Our target is the MerR HTH family regulatory protein from Sulfidibacter corallicola: MTVQKPSELIFQELSSFAKKHNLNLSVKELSTWAERMFTRLNGQLVTHKEAAAMLGVSPEMMHHYRKDALIEGIPKNPHAARPHWLYQLCDVLQLKSYRASLRAKRQTSGQA

Our starting binder is a nanobody, numbered sequentially along its chain: EVQLVESGGGLVQAGGSLRLSCVASGIFANLDIMAWYRQPPGNERDWVATIILEDPFYADSVKGRFTVSRDNAKNTLYLQMNSLEPEDTATYYCWDLIFDIWGQGTLVTVSS

Structure prediction before any mutation:
């Protein structure tokens, strides 16, 4: 599996949005914004509920992703027995992209 | 918890003005990529305006009449709507591209 940079993932989201709404933006402009966005968002944390919402999944599924090491959880209080989990925003974006690639493969599964 | 809450809708006569607000709670310190959409009665949701970092973009139907802006200190996105027309009647929603979340909407009714 090819690992995409978080800025490339943001670029893809911006590009899709710009194309959908005919914003007439160059690749260079979109790339510049994607890098600036990544710089601002890098290190930003999201809650368990926020991560689930971004991925379009239940909070229970987020526990499965963490337990399966598909995403690293950060305990909000590392001393709590049952901590509230935080996630790197960029990790959630990478997981979102990974899930999208799996859906694309399922749509083409009739080839195999 | 992340929420987007729109306000400022109401009944206004054609030619009038309204300012909509979208207040973000939670981790939305910057409102980096936010958009306004509107859903006219019985119709699909249409894109209205977007702000990408510092740069605004508008649908052709609202250019020159609407202005999108933000106040990061208040975690608020604004839509200033001038020279309103009956065709602007809709429920207006704000949307965050990165988190892919929507507000509940605020109704704008423009009478002739």
């Amino acid at each position: 599996m090819t690992v995409q940079k978080p800025s490339e993932l943001i670029f893809q989201e911006l590009s899709s949005f710009a194309k959908k709404h005919n914003l007439n933006l160059s690749v260079k402009e979109l790339s510049t914004w994607a890098e600036r966005m990544f710089t601002r968002l890098n290190g930003q944390l999201v809650t368990h509920k926020e991560a689930a919402a971004m991925l379009g999944v239940s909070p229970e599924m987020m526990h499965h992703y963490r337990k399966d090491a598909l995403i690293e959880g950060i305990p909000k209080n590392p001393h709590a027995a049952r901590p509230h989990w935080l996630y790197q925003l960029c990790d959630v974006l990478q997981l979102k992209s990974y899930r999208a690639s799996l859906r694309a493969k399922r749509q083409t599964s009739g080839q195999a | 918890e992340v929420q987007l809450v729109e306000s400022g809708g109401g009944l206004v006569q054609a030619g009038g003005s309204l300012r909509l607000s979208c207040v973000a709670s939670g981790i939305f310190a910057n409102l980096d990529i936010m958009a306004w959409y509107r859903q006219p009665p019985g119709n699909e949701r249409d894109w209205v305006a977007t702000i990408i970092l510092e740069d605004p973009f508008y649908a052709d139907s609202v250019k020159g009449r609407f202005t999108v802006s933000r106040d990061n200190a208040k975690n608020t996105l604004y839509l200033q709507m001038n020279s309103l027309e009956p065709e602007d009647t809709a429920t207006y929603y704000c949307w965050d591209l990165i988190f892919d979340i929507w507000g509940q909407g605020t109704l704008v009714t423009v009478s002739s």

Nothing here is measured; every structure and binding effect is a computational prediction.

The first mutant combines F28I, I33A, L97I and I98L, and it may well bind more tightly than the starting sequence. In CDR3, residue 98 moves from the target's M37 and L41 to its I10, E13 and L93, while residue 97 keeps target F17 and releases E13. In CDR1, A33 keeps target M37 but loses L14, and residue 28 still has no stable partner. We cannot credit any single mutation, and all four carry forward as the parent sequence.

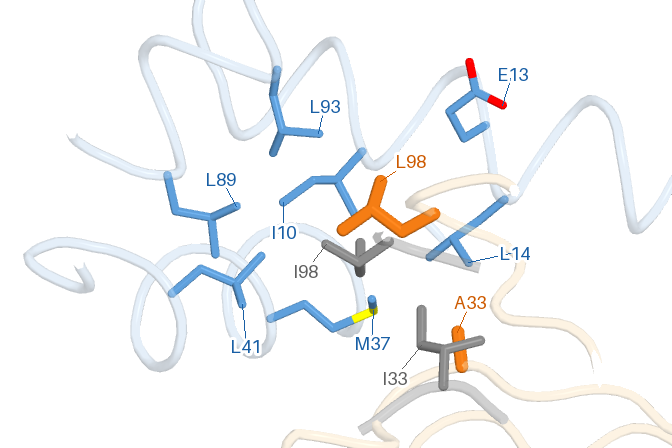
I98L and I33A near target I10, E13, M37 and L93, with old side chains gray, new ones orange and target residues blue. Each close-up shows one of several predicted models, with close polar atoms joined by dashes; some don't hold up in repeat predictions, and the text doesn't count them.

With G26L, I27V, A33V and L98F in place, the binder is predicted to bind worse than the parent sequence. V33 regains target L14, but the shorter V27 lets go of target V46 and M54, and F98 trades target I10 and E13 for M37 and L41. The losses may outweigh the gains.

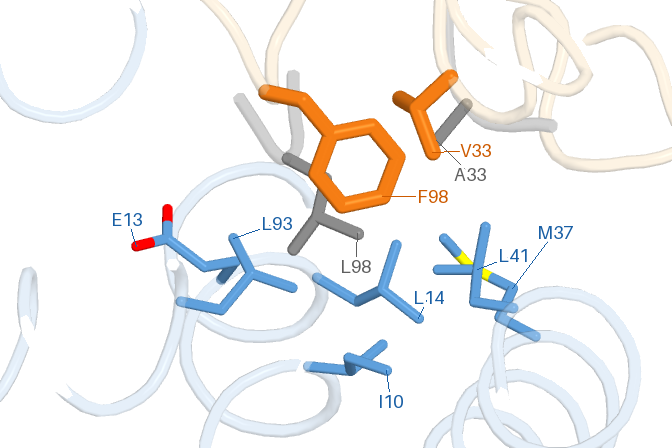
L98F and A33V among target I10, E13, L14, M37, L41 and L93.

The L53D mutant is expected to roughly keep the affinity of the parent sequence. This CDR2 leucine lies against the target's W33, R36 and M37. Aspartate keeps W33 and forms salt bridges with target R36 and R40, but the binder's E54 loses its own bridge to R36. It looks like an even trade, and leucine stays.

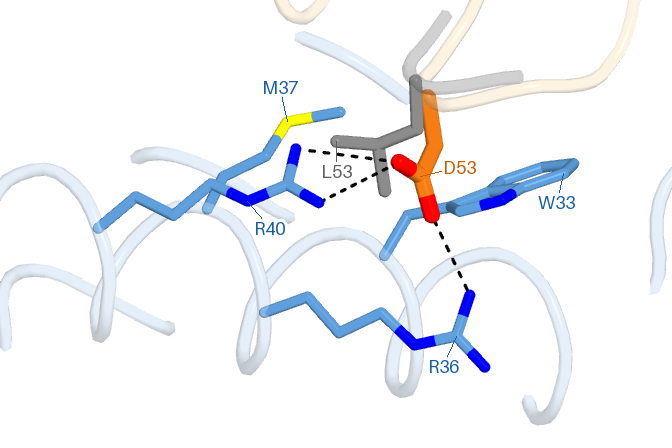
L53D beside target W33, R36, M37 and R40.

If we introduce I27L, A33Y, A35L and W95K, the binder is predicted to bind less strongly. Y33 adds a hydrogen bond to the backbone of target W33, but K95 abandons the packing that tryptophan had with target F17, and the binder's W47 loses that ring too. Stripping aromatic partners from F17 is a plausible cost.

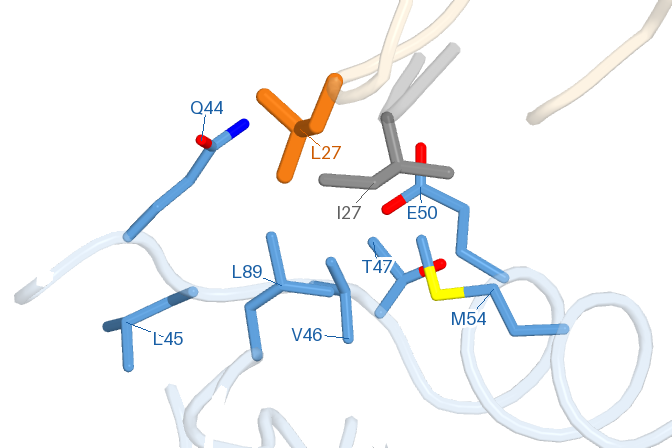
I27L near target V46, E50, M54 and L89.

What E54D does to predicted binding is leave it about as it is. The shorter CDR2 side chain only grazes target R36, where glutamate makes a salt bridge, so that bridge may contribute little. We keep E54.

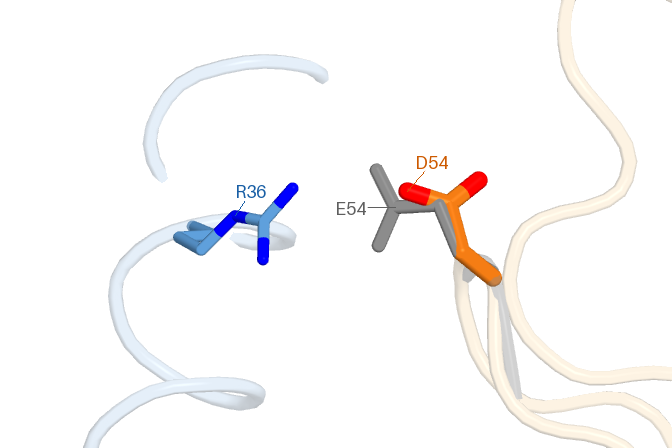
E54D next to target R36.

Taken together, N30S, A35I, L53F and F99P are expected to loosen binding. The first three keep their target partners, although the binder's I52 loses target L14. In CDR3, F99 touches the target's L41, M54, L89 and L93, whereas proline reaches only M54. Uncovering that hydrophobic patch is a likely cause.

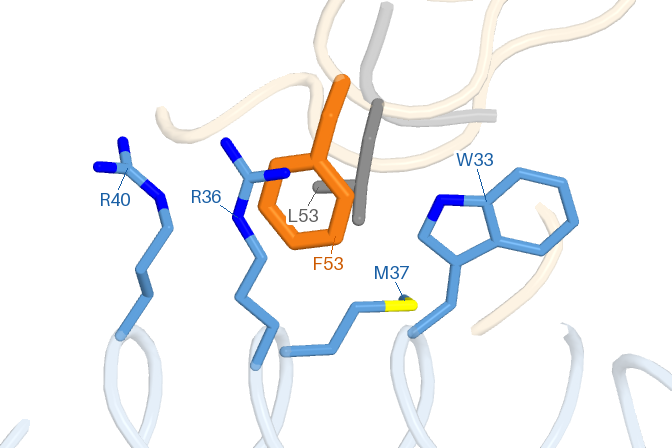
L53F against target W33, R36, M37 and R40.

With D55S in place, the binder is predicted to bind better, and this becomes the parent sequence. Both side chains rest on target W33, and the binder's I27 loses target M54, so the contacts do not explain the gain. Perhaps a small neutral residue is easier than a charged one to shield from water beside that ring.

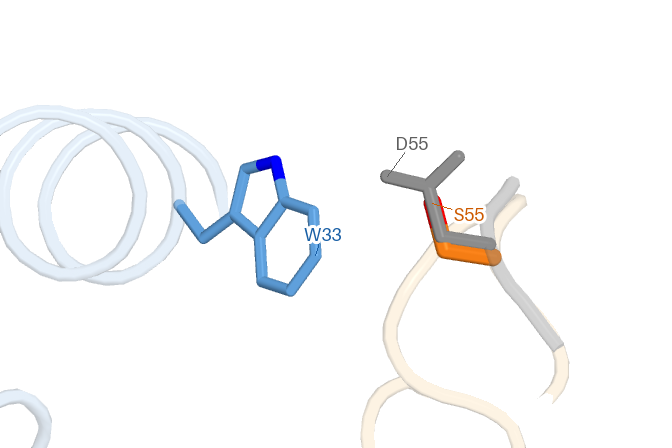
D55S beside target W33.

The mutant carrying A29S, S55R, I97Y and F99Y is expected to lose affinity. R55 forms a salt bridge with target E29, Y97 spreads across more hydrophobic surface, and Y99 hydrogen-bonds to target R40 and Q44. But the nanobody shifts, residue 99 leaves target L93, and the binder's D32 loses both target M37 and its salt bridge to R40. The new contacts apparently fail to repay that disruption.

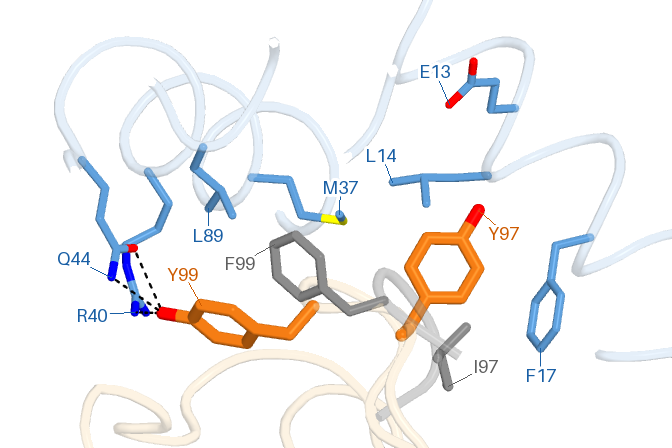
F99Y and I97Y among target L14, F17, M37, R40, Q44 and L89.

If we make I97F alone, modelled binding is weaker. Isoleucine touches just F17 on the target, and phenylalanine adds E13 and L14. However, the binder's A35 loses F17 and its L98 loses E13, which suggests that the ring crowds its neighbours.

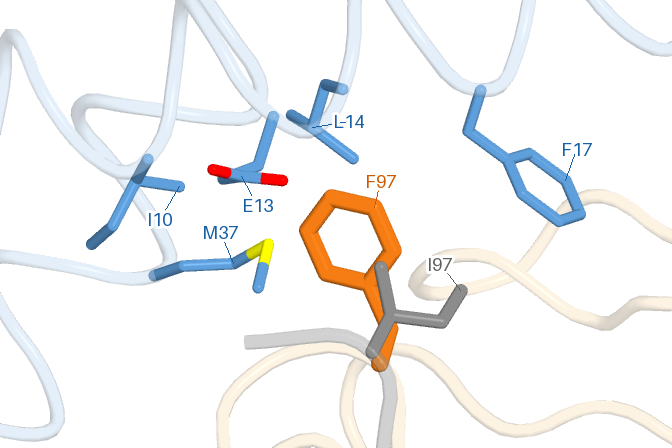
I97F near target E13, L14 and F17.

On its own, L53F leaves predicted binding about the same. The ring covers the same target residues as leucine, W33, R36 and M37, while the binder's L98 gains target M37 and its I52 loses L14. Extra bulk seems to buy nothing here, so the parent sequence stands.

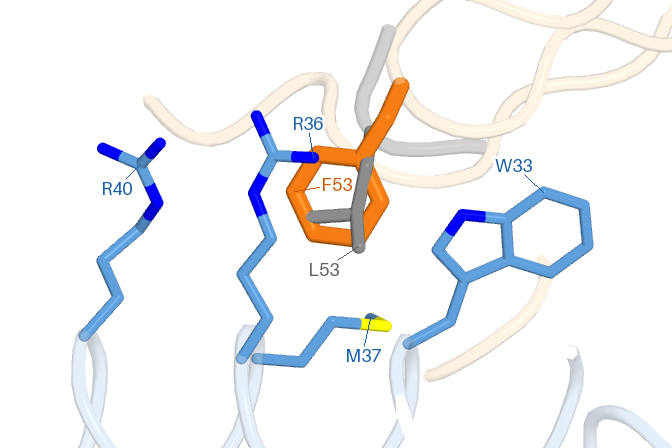
L53F with target W33, R36, M37 and R40.

Taken alone, the G26L mutant is predicted to bind more tightly, and we carry it forward. Glycine brushes target E50 and leucine has no settled partner in this model, so direct contacts offer no explanation. Replacing a flexible glycine may steady CDR1. Notice that this mutation was also part of an earlier losing combination.

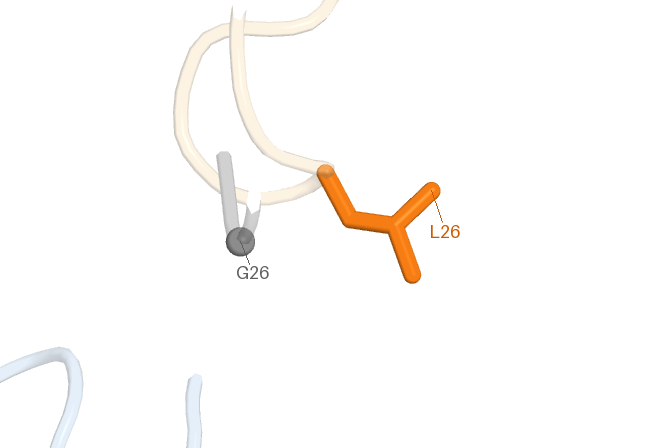
G26L, with the old binder laid onto the new pose and no target residue close enough to draw.

With I27L in place, the binder is expected to bind about the same. This CDR1 side chain switches from target V46 to M54, one hydrophobic partner for another, and we keep isoleucine.

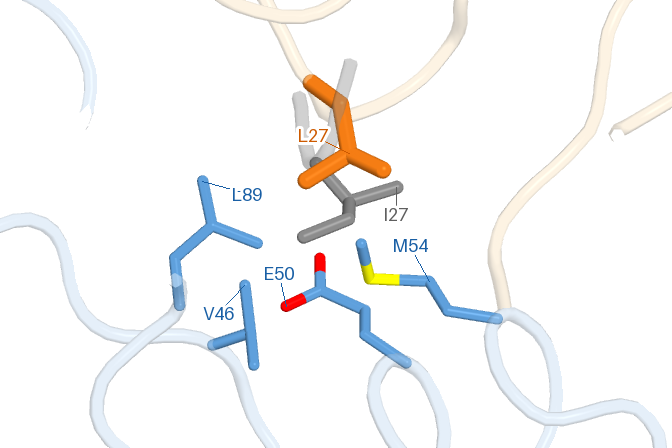
I27L among target V46, E50, M54 and L89.

The mutant with A33E, S55V, F99Y and D100E is predicted to lose a great deal of affinity. E33 puts a charge against the target's hydrophobic M37, and E100 sits near the like charge of target E13. Y99 also loses target L93, and the binder's W47 loses target F17. Any of these could contribute.

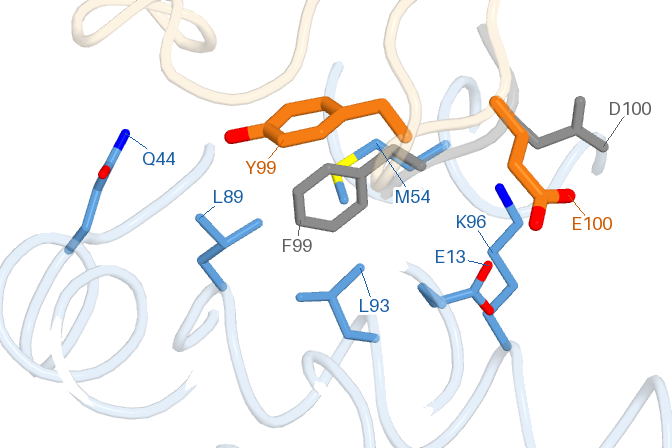
F99Y and D100E near target E13, M54, L89, L93 and K96.

If we introduce A33I, S55W, F57M and F99D, computed binding is far weaker. The mutant cannot be placed reliably on the target, so we have no new contacts to read. In the parent sequence, F57 covers target L23, L25 and W33, and F99 covers target M54, L89 and L93. Removing both rings, one in favor of a charge, is plausibly costly.

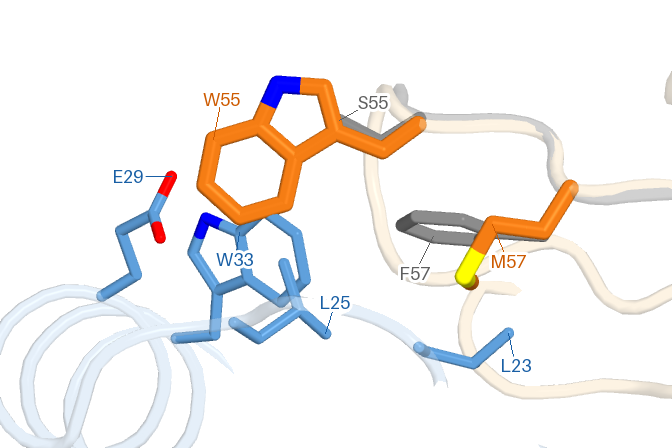
F57M and S55W, laid onto the earlier design's pose, near target L23, L25, E29 and W33.

What F99W does to predicted binding is strengthen it, giving us a new parent sequence. Tryptophan keeps the target's M54, L89 and L93 and extends the packing to V92 and K96, though a backbone hydrogen bond to K96 goes. The larger ring seems to fill this patch more completely.

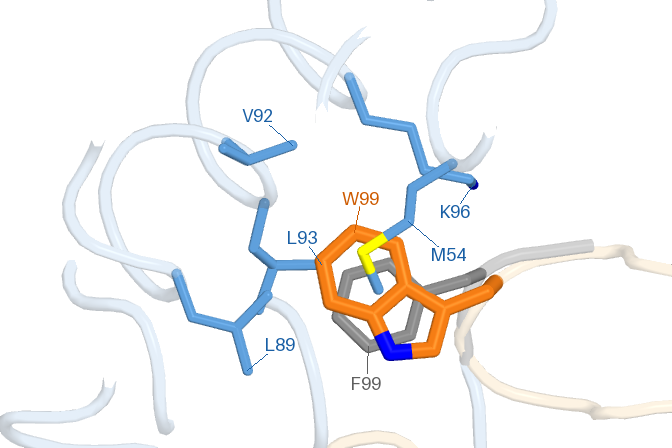
F99W against target M54, L89, V92, L93 and K96.

Taken alone, the L98W mutant is expected to bind far less tightly. Tryptophan keeps target I10 and E13 but loses L93, while the binder's A33 and A35 come away from target M37 and F17. This site probably lacks room for so large a ring.

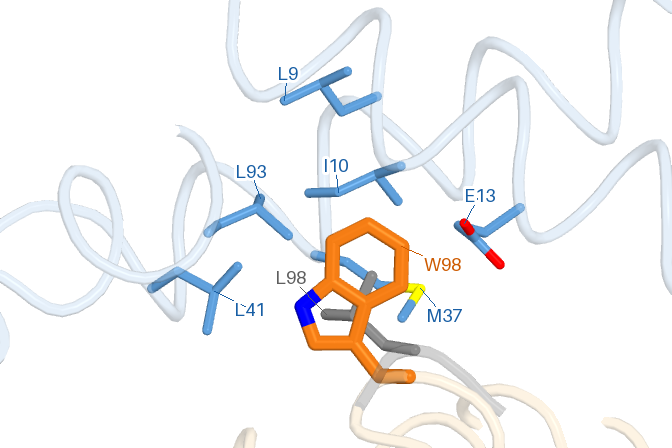
L98W among target I10, E13, M37, L41 and L93.

With N30D in place, predicted binding hardly changes. In CDR1, asparagine only skims target R40, L41 and Q44, and aspartate makes no lasting contact. The position appears peripheral, and N30 stays.

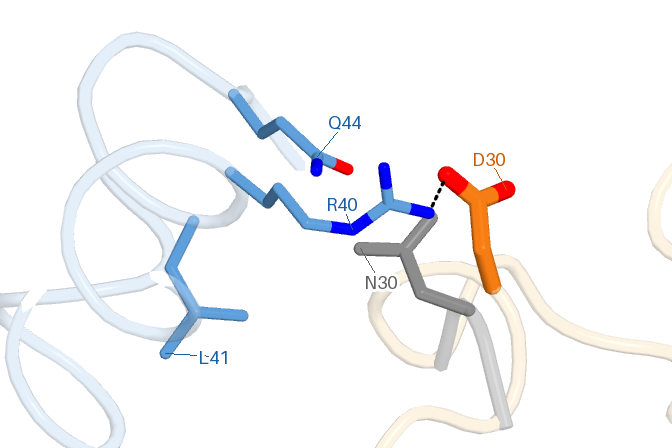
N30D near target R40, L41 and Q44.

The I97L mutant, which restores the starting residue, is expected to keep about the same affinity. Leucine holds target F17 and adds E13 and L14, while the binder's A35 loses F17. Unlike phenylalanine, it leaves the binder's L98 on E13, which may be why it is tolerated. We keep I97.

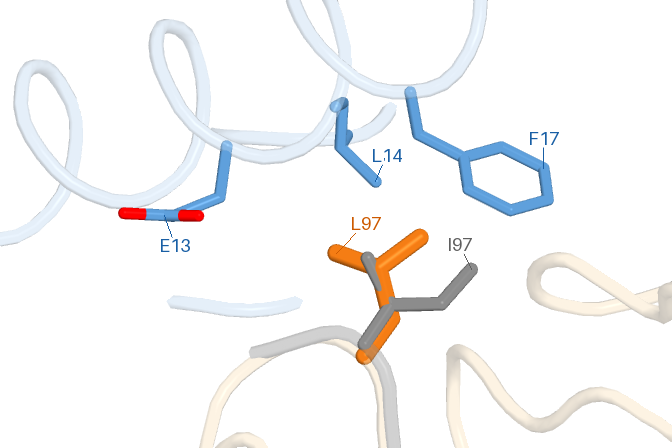
I97L beside target E13, L14 and F17.

Our best design therefore carries G26L, F28I, I33A, D55S, L97I, I98L and F99W, and is predicted to bind far better than the start, with a confidently modelled interface: EVQLVESGGGLVQAGGSLRLSCVASLIIANLDAMAWYRQPPGNERDWVATIILESPFYADSVKGRFTVSRDNAKNTLYLQMNSLEPEDTATYYCWDILWDIWGQGTLVTVSS

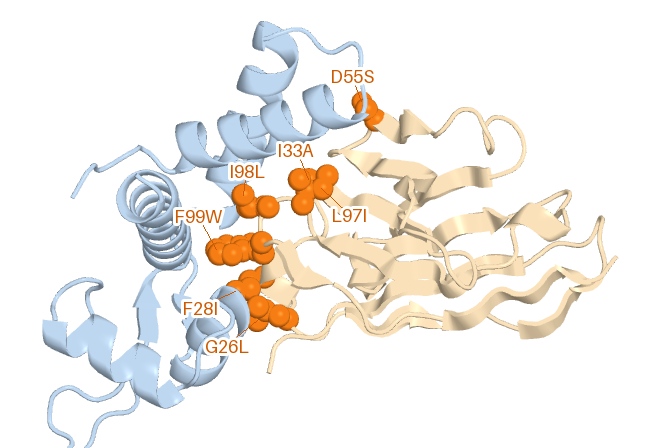
The final complex, with the target pale blue, the binder pale orange and side chains that differ from the start as orange spheres.

So what does this target want? The predictions favor a mostly hydrophobic surface with side chains matched to each site. In CDR3, that means tryptophan at 99 for the patch around target M54, L89 and L93, leucine at 98 for target I10, E13 and L93, and isoleucine or leucine at 97 for target F17. The binder's A35, W47, T50 and W95 also surround F17, and its Y37 hydrogen-bonds to target H21.

In CDR2, the favored design gathers I52, L53, a small neutral S55 and F57 around target W33, with some freedom at 53 and 54. In CDR1, a small A33 meets target M37 and D32 pairs with target R40. In the final model, L26 also reaches target E50 and M54, and I28 lies on target V46, M54 and L89.

The predictions disfavor aromatic rings at binder positions 97 and 98. Less certainly, since these mutations come only in combinations, they also disfavor a charge at 33, 95 or 99, proline or tyrosine at 99, and an acidic side chain reaching toward target E13. Added contacts seem to help most when the neighbouring packing survives.